# Side-chain swaps in a minibinder designed against ZapA

The target was the bacterial cell division protein ZapA.

Target sequence: MNVRITIRGRQYTLRTDEPEEDLTAIAAYVDGKMAELSRSSFDEYTIALLAALNIAQEFHRFRKQMSERLEGVDREMAAISAILEAALPEEALGDDLLPVSDDDLGDPDTEQ

Starting binder sequence: SLLIIAILKAILAGIEILIAIVEYGIENTGSRKTRRTLKMLRKILIRFHDNVAGINELFEFEEDRISPRAYRRRKRRERQQ

Predicted starting complex, target first:
Amino acid sequence: MNVRITIRGRQYTLRTDEPEEDLTAIAAYVDGKMAELSRSSFDEYTIALLAALNIAQEFHRFRKQMSERLEGVDREMAAISAILEAALPEEALGDDLLPVSDDDLGDPDTEQ
Amino acid sequence: SLLIIAILKAILAGIEILIAIVEYGIENTGSRKTRRTLKMLRKILIRFHDNVAGINELFEFEEDRISPRAYRRRKRRERQQ
């Protein structure tokens, strides 16, 4: 499908499978970044470059913060697992010398 | 989309229930070893909840920044200046 966007007064037609409302919002976001920078006496190329750098910095910070939170989640999940393992009976599978107790063979018949 | 935020909120609610269960166990166990273990588990569950909530906040912040709703809100403010 074809989507029309406008950035800095120029119209572009994009062939995409992305929703039109998402692309329109993205284009408006980029245009807003460039408009803020246009208050400084920069040429259009420099404005575009600084806007791109700013957006890349935002994405880098988002990825960094997300990675830090995911590492925290992984750490806390490991700590929970360790607590649960320590609370469980450990001898269950040691199947050590415990007598076969289908009839309690280790149980002398004491006159029940 | 809003689906991820809804899933994260459901997970947060589940962790809150787990914390409540652990708090009940702390109040109702007679064993000092068990109580200390449950108190440690409670602290870890609270940190887990904080990290999941932090992830949810990151998604909500990004939704507010570049969503179609945020775009319409910015345009409304511009017209009123």

All structures were predicted, and every binding outcome was computed from their interfaces rather than measured.

## Binder helix 3 and the outer stretches of helix 2

The first mutant carried P68Y in helix 3, where the proline had rested against target Glu21 and Ala25. In the model, the swap appeared to leave the binder worse at binding ZapA. The mutant could not be placed reliably, so no contacts explained the loss, and the starting sequence remained the working design.

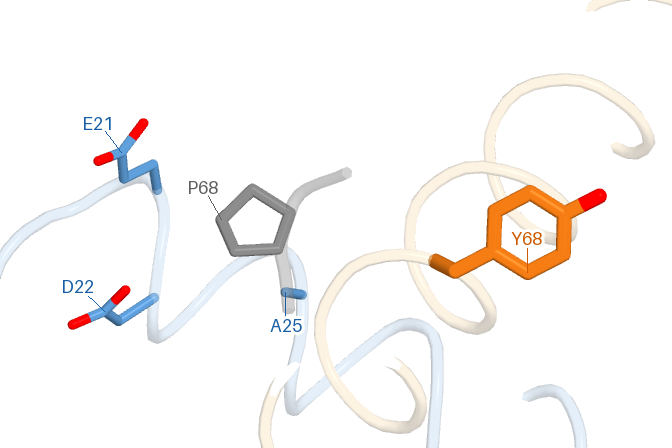
P68Y near target Glu21, Asp22 and Ala25, with the old side chain gray, the new one orange and target residues blue. Each close-up shows one of several predicted models, with close polar atoms joined by dashes; the discussion ignores those that don't recur across predictions.

The next mutant combined I55V and E62G in helix 2 with Y71I in helix 3. Binder Ile55 had contacted target Met66 and Arg69, Glu62 target Phe62, and Tyr71 target Ala28. When these swaps were introduced, the predicted complex was weaker and its geometry uncertain, and they were dropped. Valine offers less nonpolar surface and glycine destabilizes helices, but no single swap could be blamed.

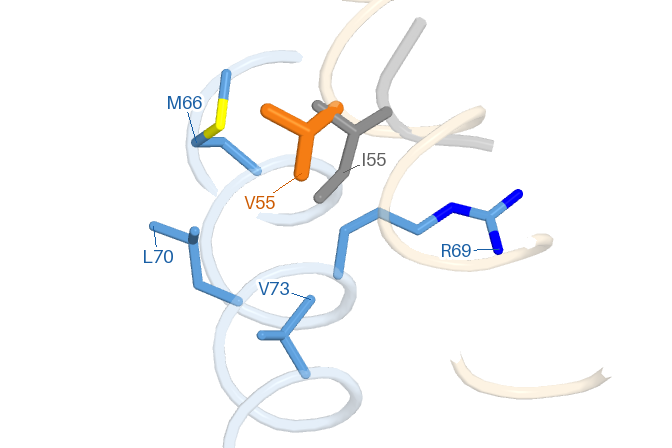
I55V beside target Met66, Arg69, Leu70 and Val73.

F61W replaced a helix 2 phenylalanine that had no consistent target contact. Judged against the working design, it conferred improved predicted binding and was carried forward. Trp61 lay against target Glu58 and Phe62, while binder Arg65 stopped packing against that glutamate. The larger indole ring probably reached surface that phenylalanine could not.

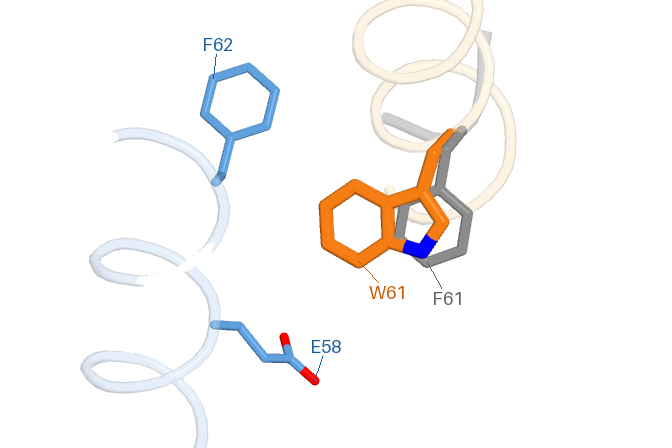
F61W with target Glu58 and Phe62.

R32K altered a residue early in helix 2 that had only grazed target Asp103 and Pro108. Engineered into the working design, it roughly preserved modelled binding and was not kept. Lys32 brushed Pro108 and Asp109 in a target loop, suggesting that one marginal, positively charged contact had replaced another. Binder Pro68 also gained contact with target Ala25.

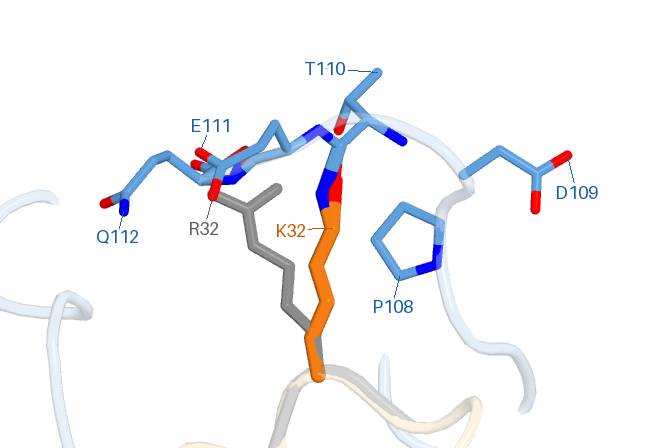
R32K near the target stretch from Pro108 to Gln112.

## The middle of binder helix 2 and its flanks

F48L changed a phenylalanine seated against target Val73 and Glu76. With leucine in place, the binder was expected to bind better, and the swap joined the working design. Leu48 held both contacts and added target Met77, while binder Ile66 gained contact with target Tyr29. The branched side chain may have fitted the target helix better than a flat ring.

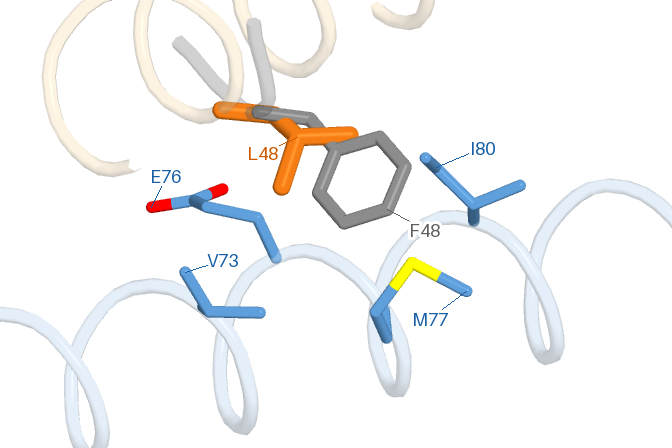
F48L among target Val73, Glu76, Met77 and Ile80.

R47Y replaced an arginine that lay along target Glu76 and formed a salt bridge with it. In the model, this left the binder far worse at binding, with no dependable placement. Exchanging a flexible, complementary charge for a bulky neutral ring was the likely cause. Arg47 stayed.

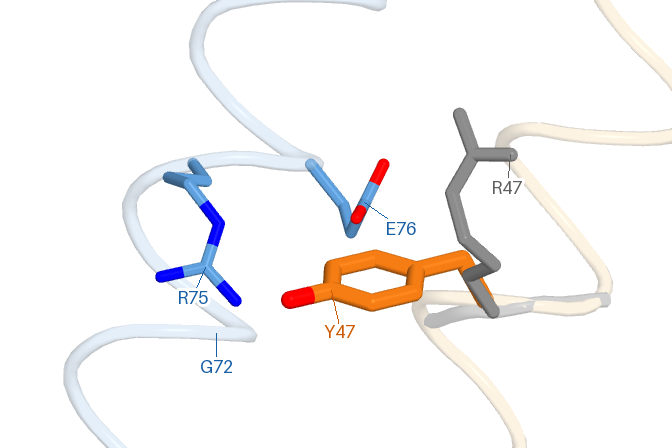
R47Y near target Gly72, Arg75 and Glu76.

I55Y altered the isoleucine nestled among target Met66, Arg69 and Leu70. When it was introduced, the computed complex was far weaker and had no reliable arrangement, so Ile55 was retained. Tyrosine was probably too large and polar here. The earlier valine-containing mutant was also consistent with a need for close fit, although it carried other swaps.

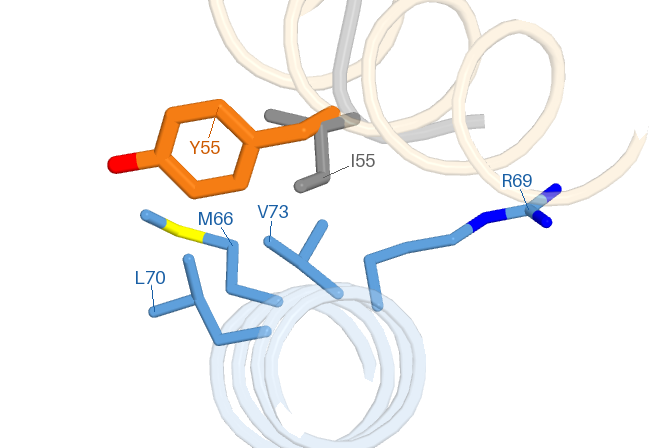
I55Y beside target Met66, Arg69, Leu70 and Val73.

M40Q, L41R and E62D were made together. Binder Met40 had touched target Ile83, Leu41 had touched target Ile80 and Ile83, and Glu62 had skimmed target Phe62. Relative to the working design, the set greatly diminished predicted binding and was discarded. No trustworthy complex emerged. Placing a charged arginine against nonpolar isoleucines was one plausible cause, but L41R was not tested alone.

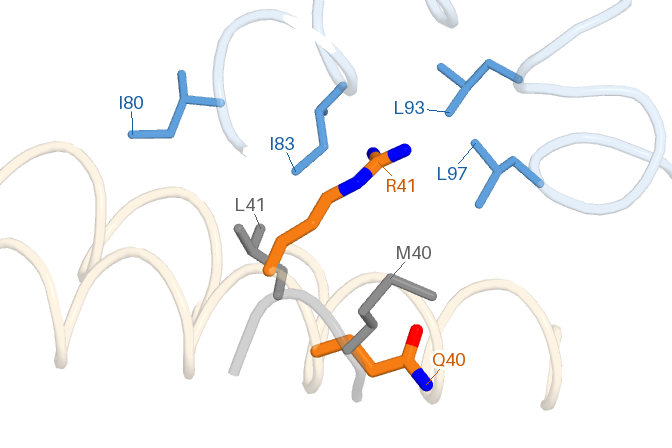
L41R and M40Q with target Ile80, Ile83, Leu93 and Leu97.

Another mutant combined N51Q, W61Y and P68Y. Binder Asn51 had hydrogen-bonded to target Arg69 and sat against target Gly72; Trp61 had contacted target Glu58 and Phe62, and Pro68 target Glu21 and Asp22. Built into the working design, the swaps approximately preserved computed binding and were not adopted.

Gln51 kept both interactions, as suited another amide. Tyr61 made no persistent contact, and Tyr68 touched only target Glu21. Binder Ile55 lost target Leu70, and binder Arg72 lost a salt bridge to target Glu21. These contacts did not explain the unchanged outcome, or why P68Y was tolerated in this setting.

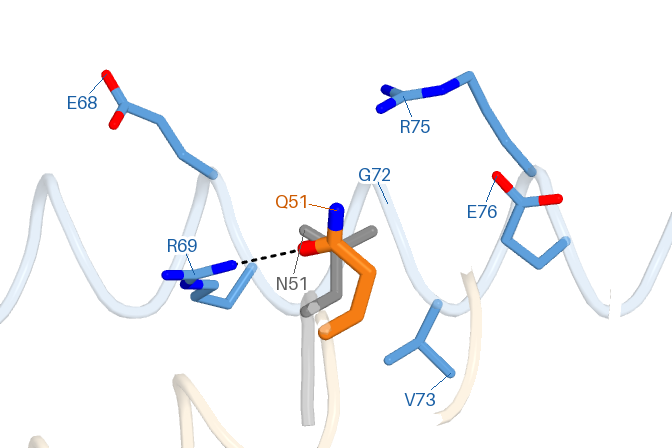
N51Q amid target residues including Arg69, Gly72 and Val73.

N51R changed the same asparagine alone, at its contact with target Arg69 and Gly72. With arginine in place, the binder was expected to bind far worse, and Asn51 remained. The mutant could not be positioned with confidence. Since glutamine had been accommodated, the likely difficulty was still greater length or a positive charge beside target Arg69.

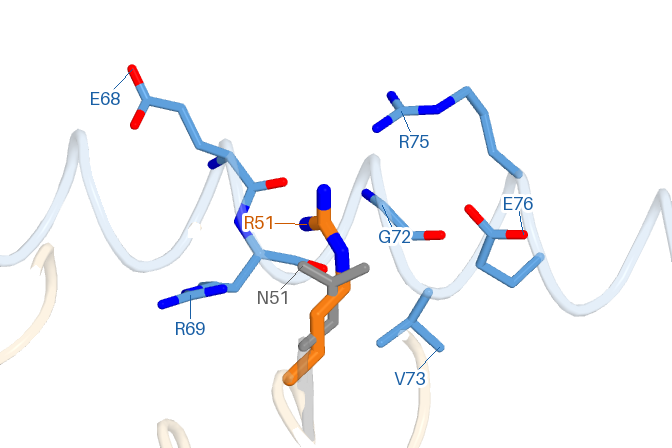
N51R amid target residues including Arg69, Gly72 and Arg75.

## The binder loop and the patch around target Ile80

I66Y lay in the loop between helices 2 and 3, where isoleucine had leaned on target Tyr29. In the model, it left the binder no better or worse at binding and was not kept. Tyr66 met the same target ring, suggesting that either side chain supplied adequate packing.

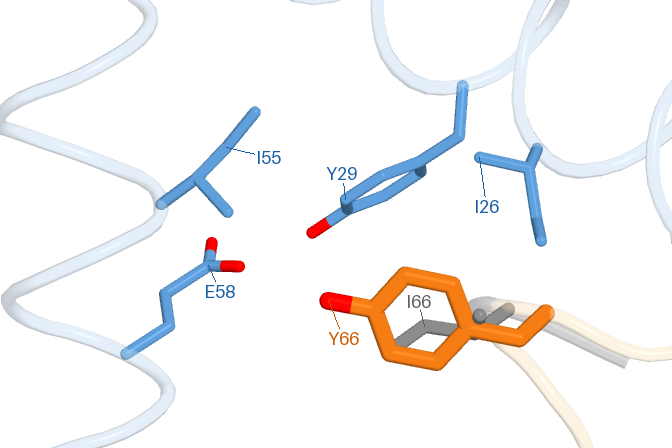
I66Y with target residues including Ile26, Tyr29 and Glu58.

I44H replaced a helix 2 isoleucine that contacted target Glu76, Ala79 and Ile80. Once it was introduced, the predicted complex was tighter, and this mutant became the working design. His44 hydrogen-bonded to target Glu76 while still covering the other two residues, and binder Leu45 gained contact with target Ile80. Histidine probably suited this boundary between acidic and nonpolar surface because its ring can both pack and donate a hydrogen bond.

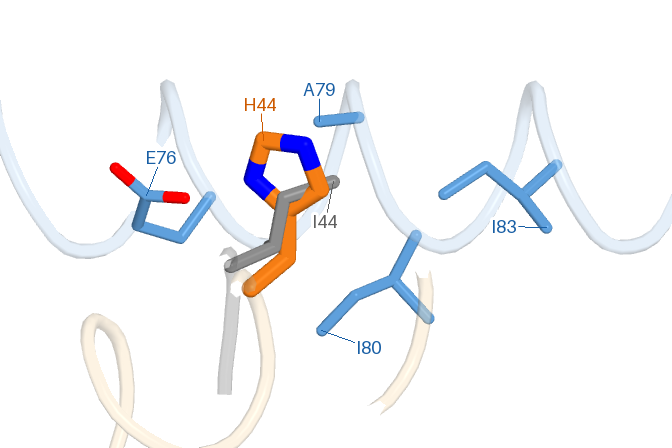
I44H with target Glu76, Ala79, Ile80 and Ile83.

T37Y enlarged a helix 2 residue that had scarcely reached target Ile83. Judged against the working design, it conferred essentially no change in modelled binding and was left out. Tyr37 rested on target Ala86, a peripheral contact that apparently added little.

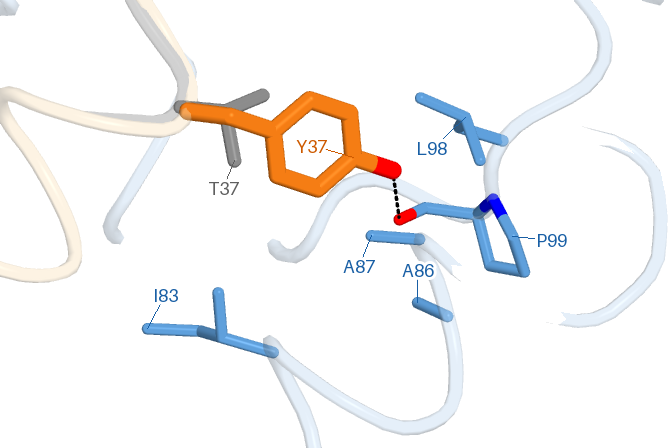
T37Y near target residues including Ile83, Ala86 and Ala87.

M40E put a charge where methionine had lain against target Ile83. Engineered into the working design, it preserved predicted binding and was not carried forward. Glu40 still touched that isoleucine, presumably through its methylene groups. This tolerance made M40Q a less likely explanation for the earlier triple mutant's loss.

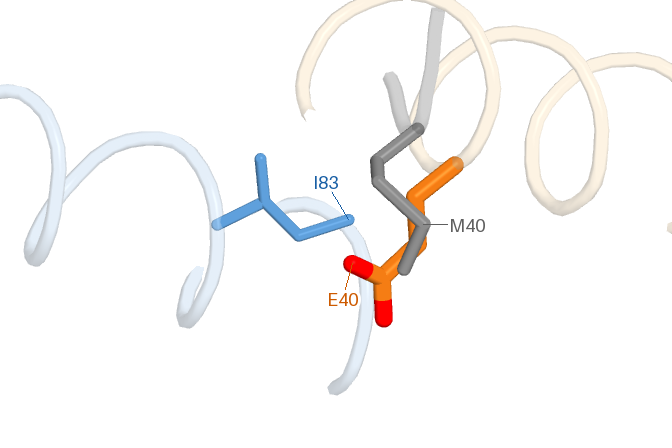
M40E beside target Ile83.

## The two ends of the interface

E62V in helix 2 was combined with Y71L and R74K in helix 3. Binder Glu62 had contacted target Phe62; Tyr71 had covered target Thr24, Ala25 and Ala28; and Arg74 had lightly touched target Ala25, Ala28 and Tyr29. With these swaps in place, the binder was expected to bind better, and all three entered the working design.

Val62 and Leu71 kept their predecessors' partners, while Lys74 grazed target Ala28 and Gly32. Binder Ile66 gained target Ile26, and Trp61 lost target Phe62. Aliphatic side chains may have matched these largely nonpolar patches better, but the individual contributions were not separated.

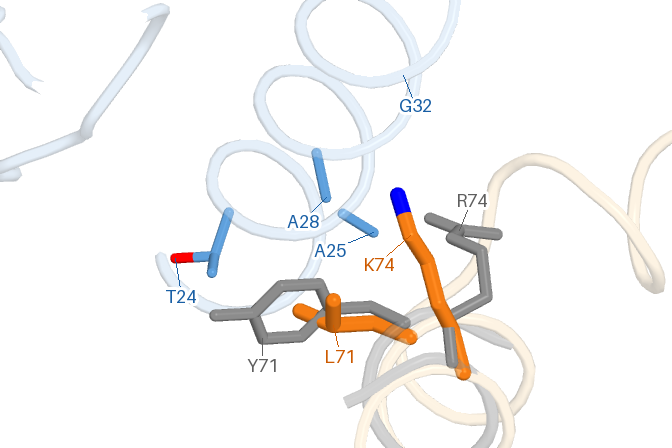
Y71L and R74K with target Thr24, Ala25, Ala28 and Gly32.

L41I changed a helix 2 leucine that touched target Ile80. In the model, binding appeared neither better nor worse, and Leu41 stayed. Ile41 contacted target Ile83 instead, apparently trading one hydrophobic contact for a similar one.

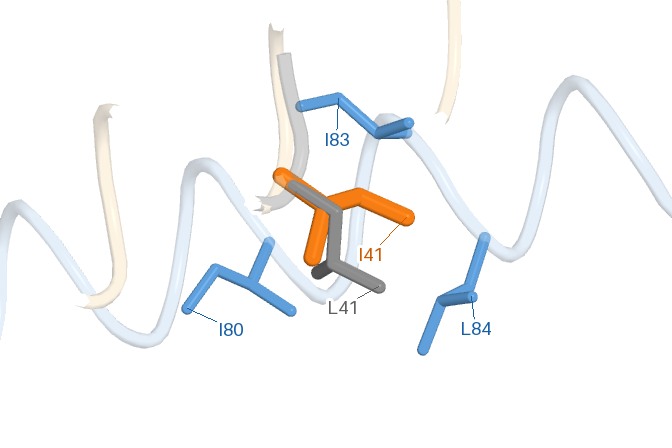
L41I near target Ile80, Ile83 and Leu84.

## The interface as a whole

The best design carried I44H, F48L, F61W, E62V, Y71L and R74K. Its predicted binding was far better than that of the starting sequence, and its interface was modelled with confidence.

Final binder sequence: SLLIIAILKAILAGIEILIAIVEYGIENTGSRKTRRTLKMLRKHLIRLHDNVAGINELFEWVEDRISPRALRRKKRRERQQ

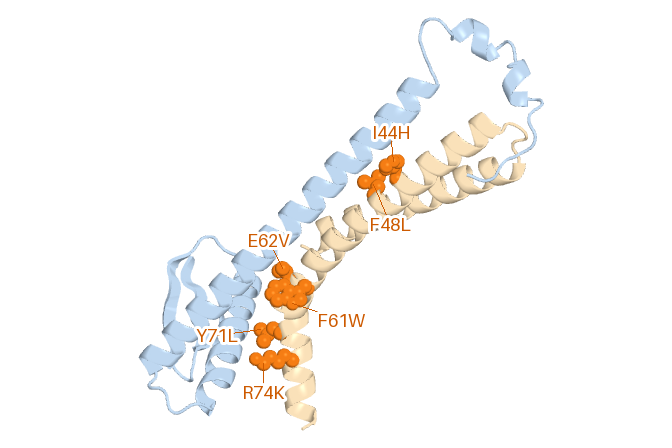
The final complex, with the target pale blue, the binder pale orange and side chains that differ from the start as orange spheres.

The predictions favored a long nonpolar face on binder helix 2, running along the target helix from Phe62 to Ile83. Medium-sized aliphatic residues suited its center, with Leu48 and Ile55 each preferred to the aromatic alternative tried. Leucine or isoleucine served at position 41, and Leu45, Leu58 and Phe59 extended the face but were not varied.

Alongside this face, the predictions favored matched polar partners: His44 and Arg47 for target Glu76, and a neutral amide at binder position 51 for target Arg69. Binder Arg35, also unvaried, formed a salt bridge with target Asp109. Toward helix 3, tryptophan was preferred to phenylalanine at position 61, and Val62, Leu71 and Lys74 were favored as a set. Binder positions 32, 37, 40 and 66 tolerated the single swaps tried.

The predictions argued most strongly against tyrosine at binder position 47 or 55 and arginine at 51. Tyrosine at 68 was unfavorable on its own. On the weaker evidence of combined swaps, they also discouraged arginine at 41, valine at 55, and glycine or aspartate at 62.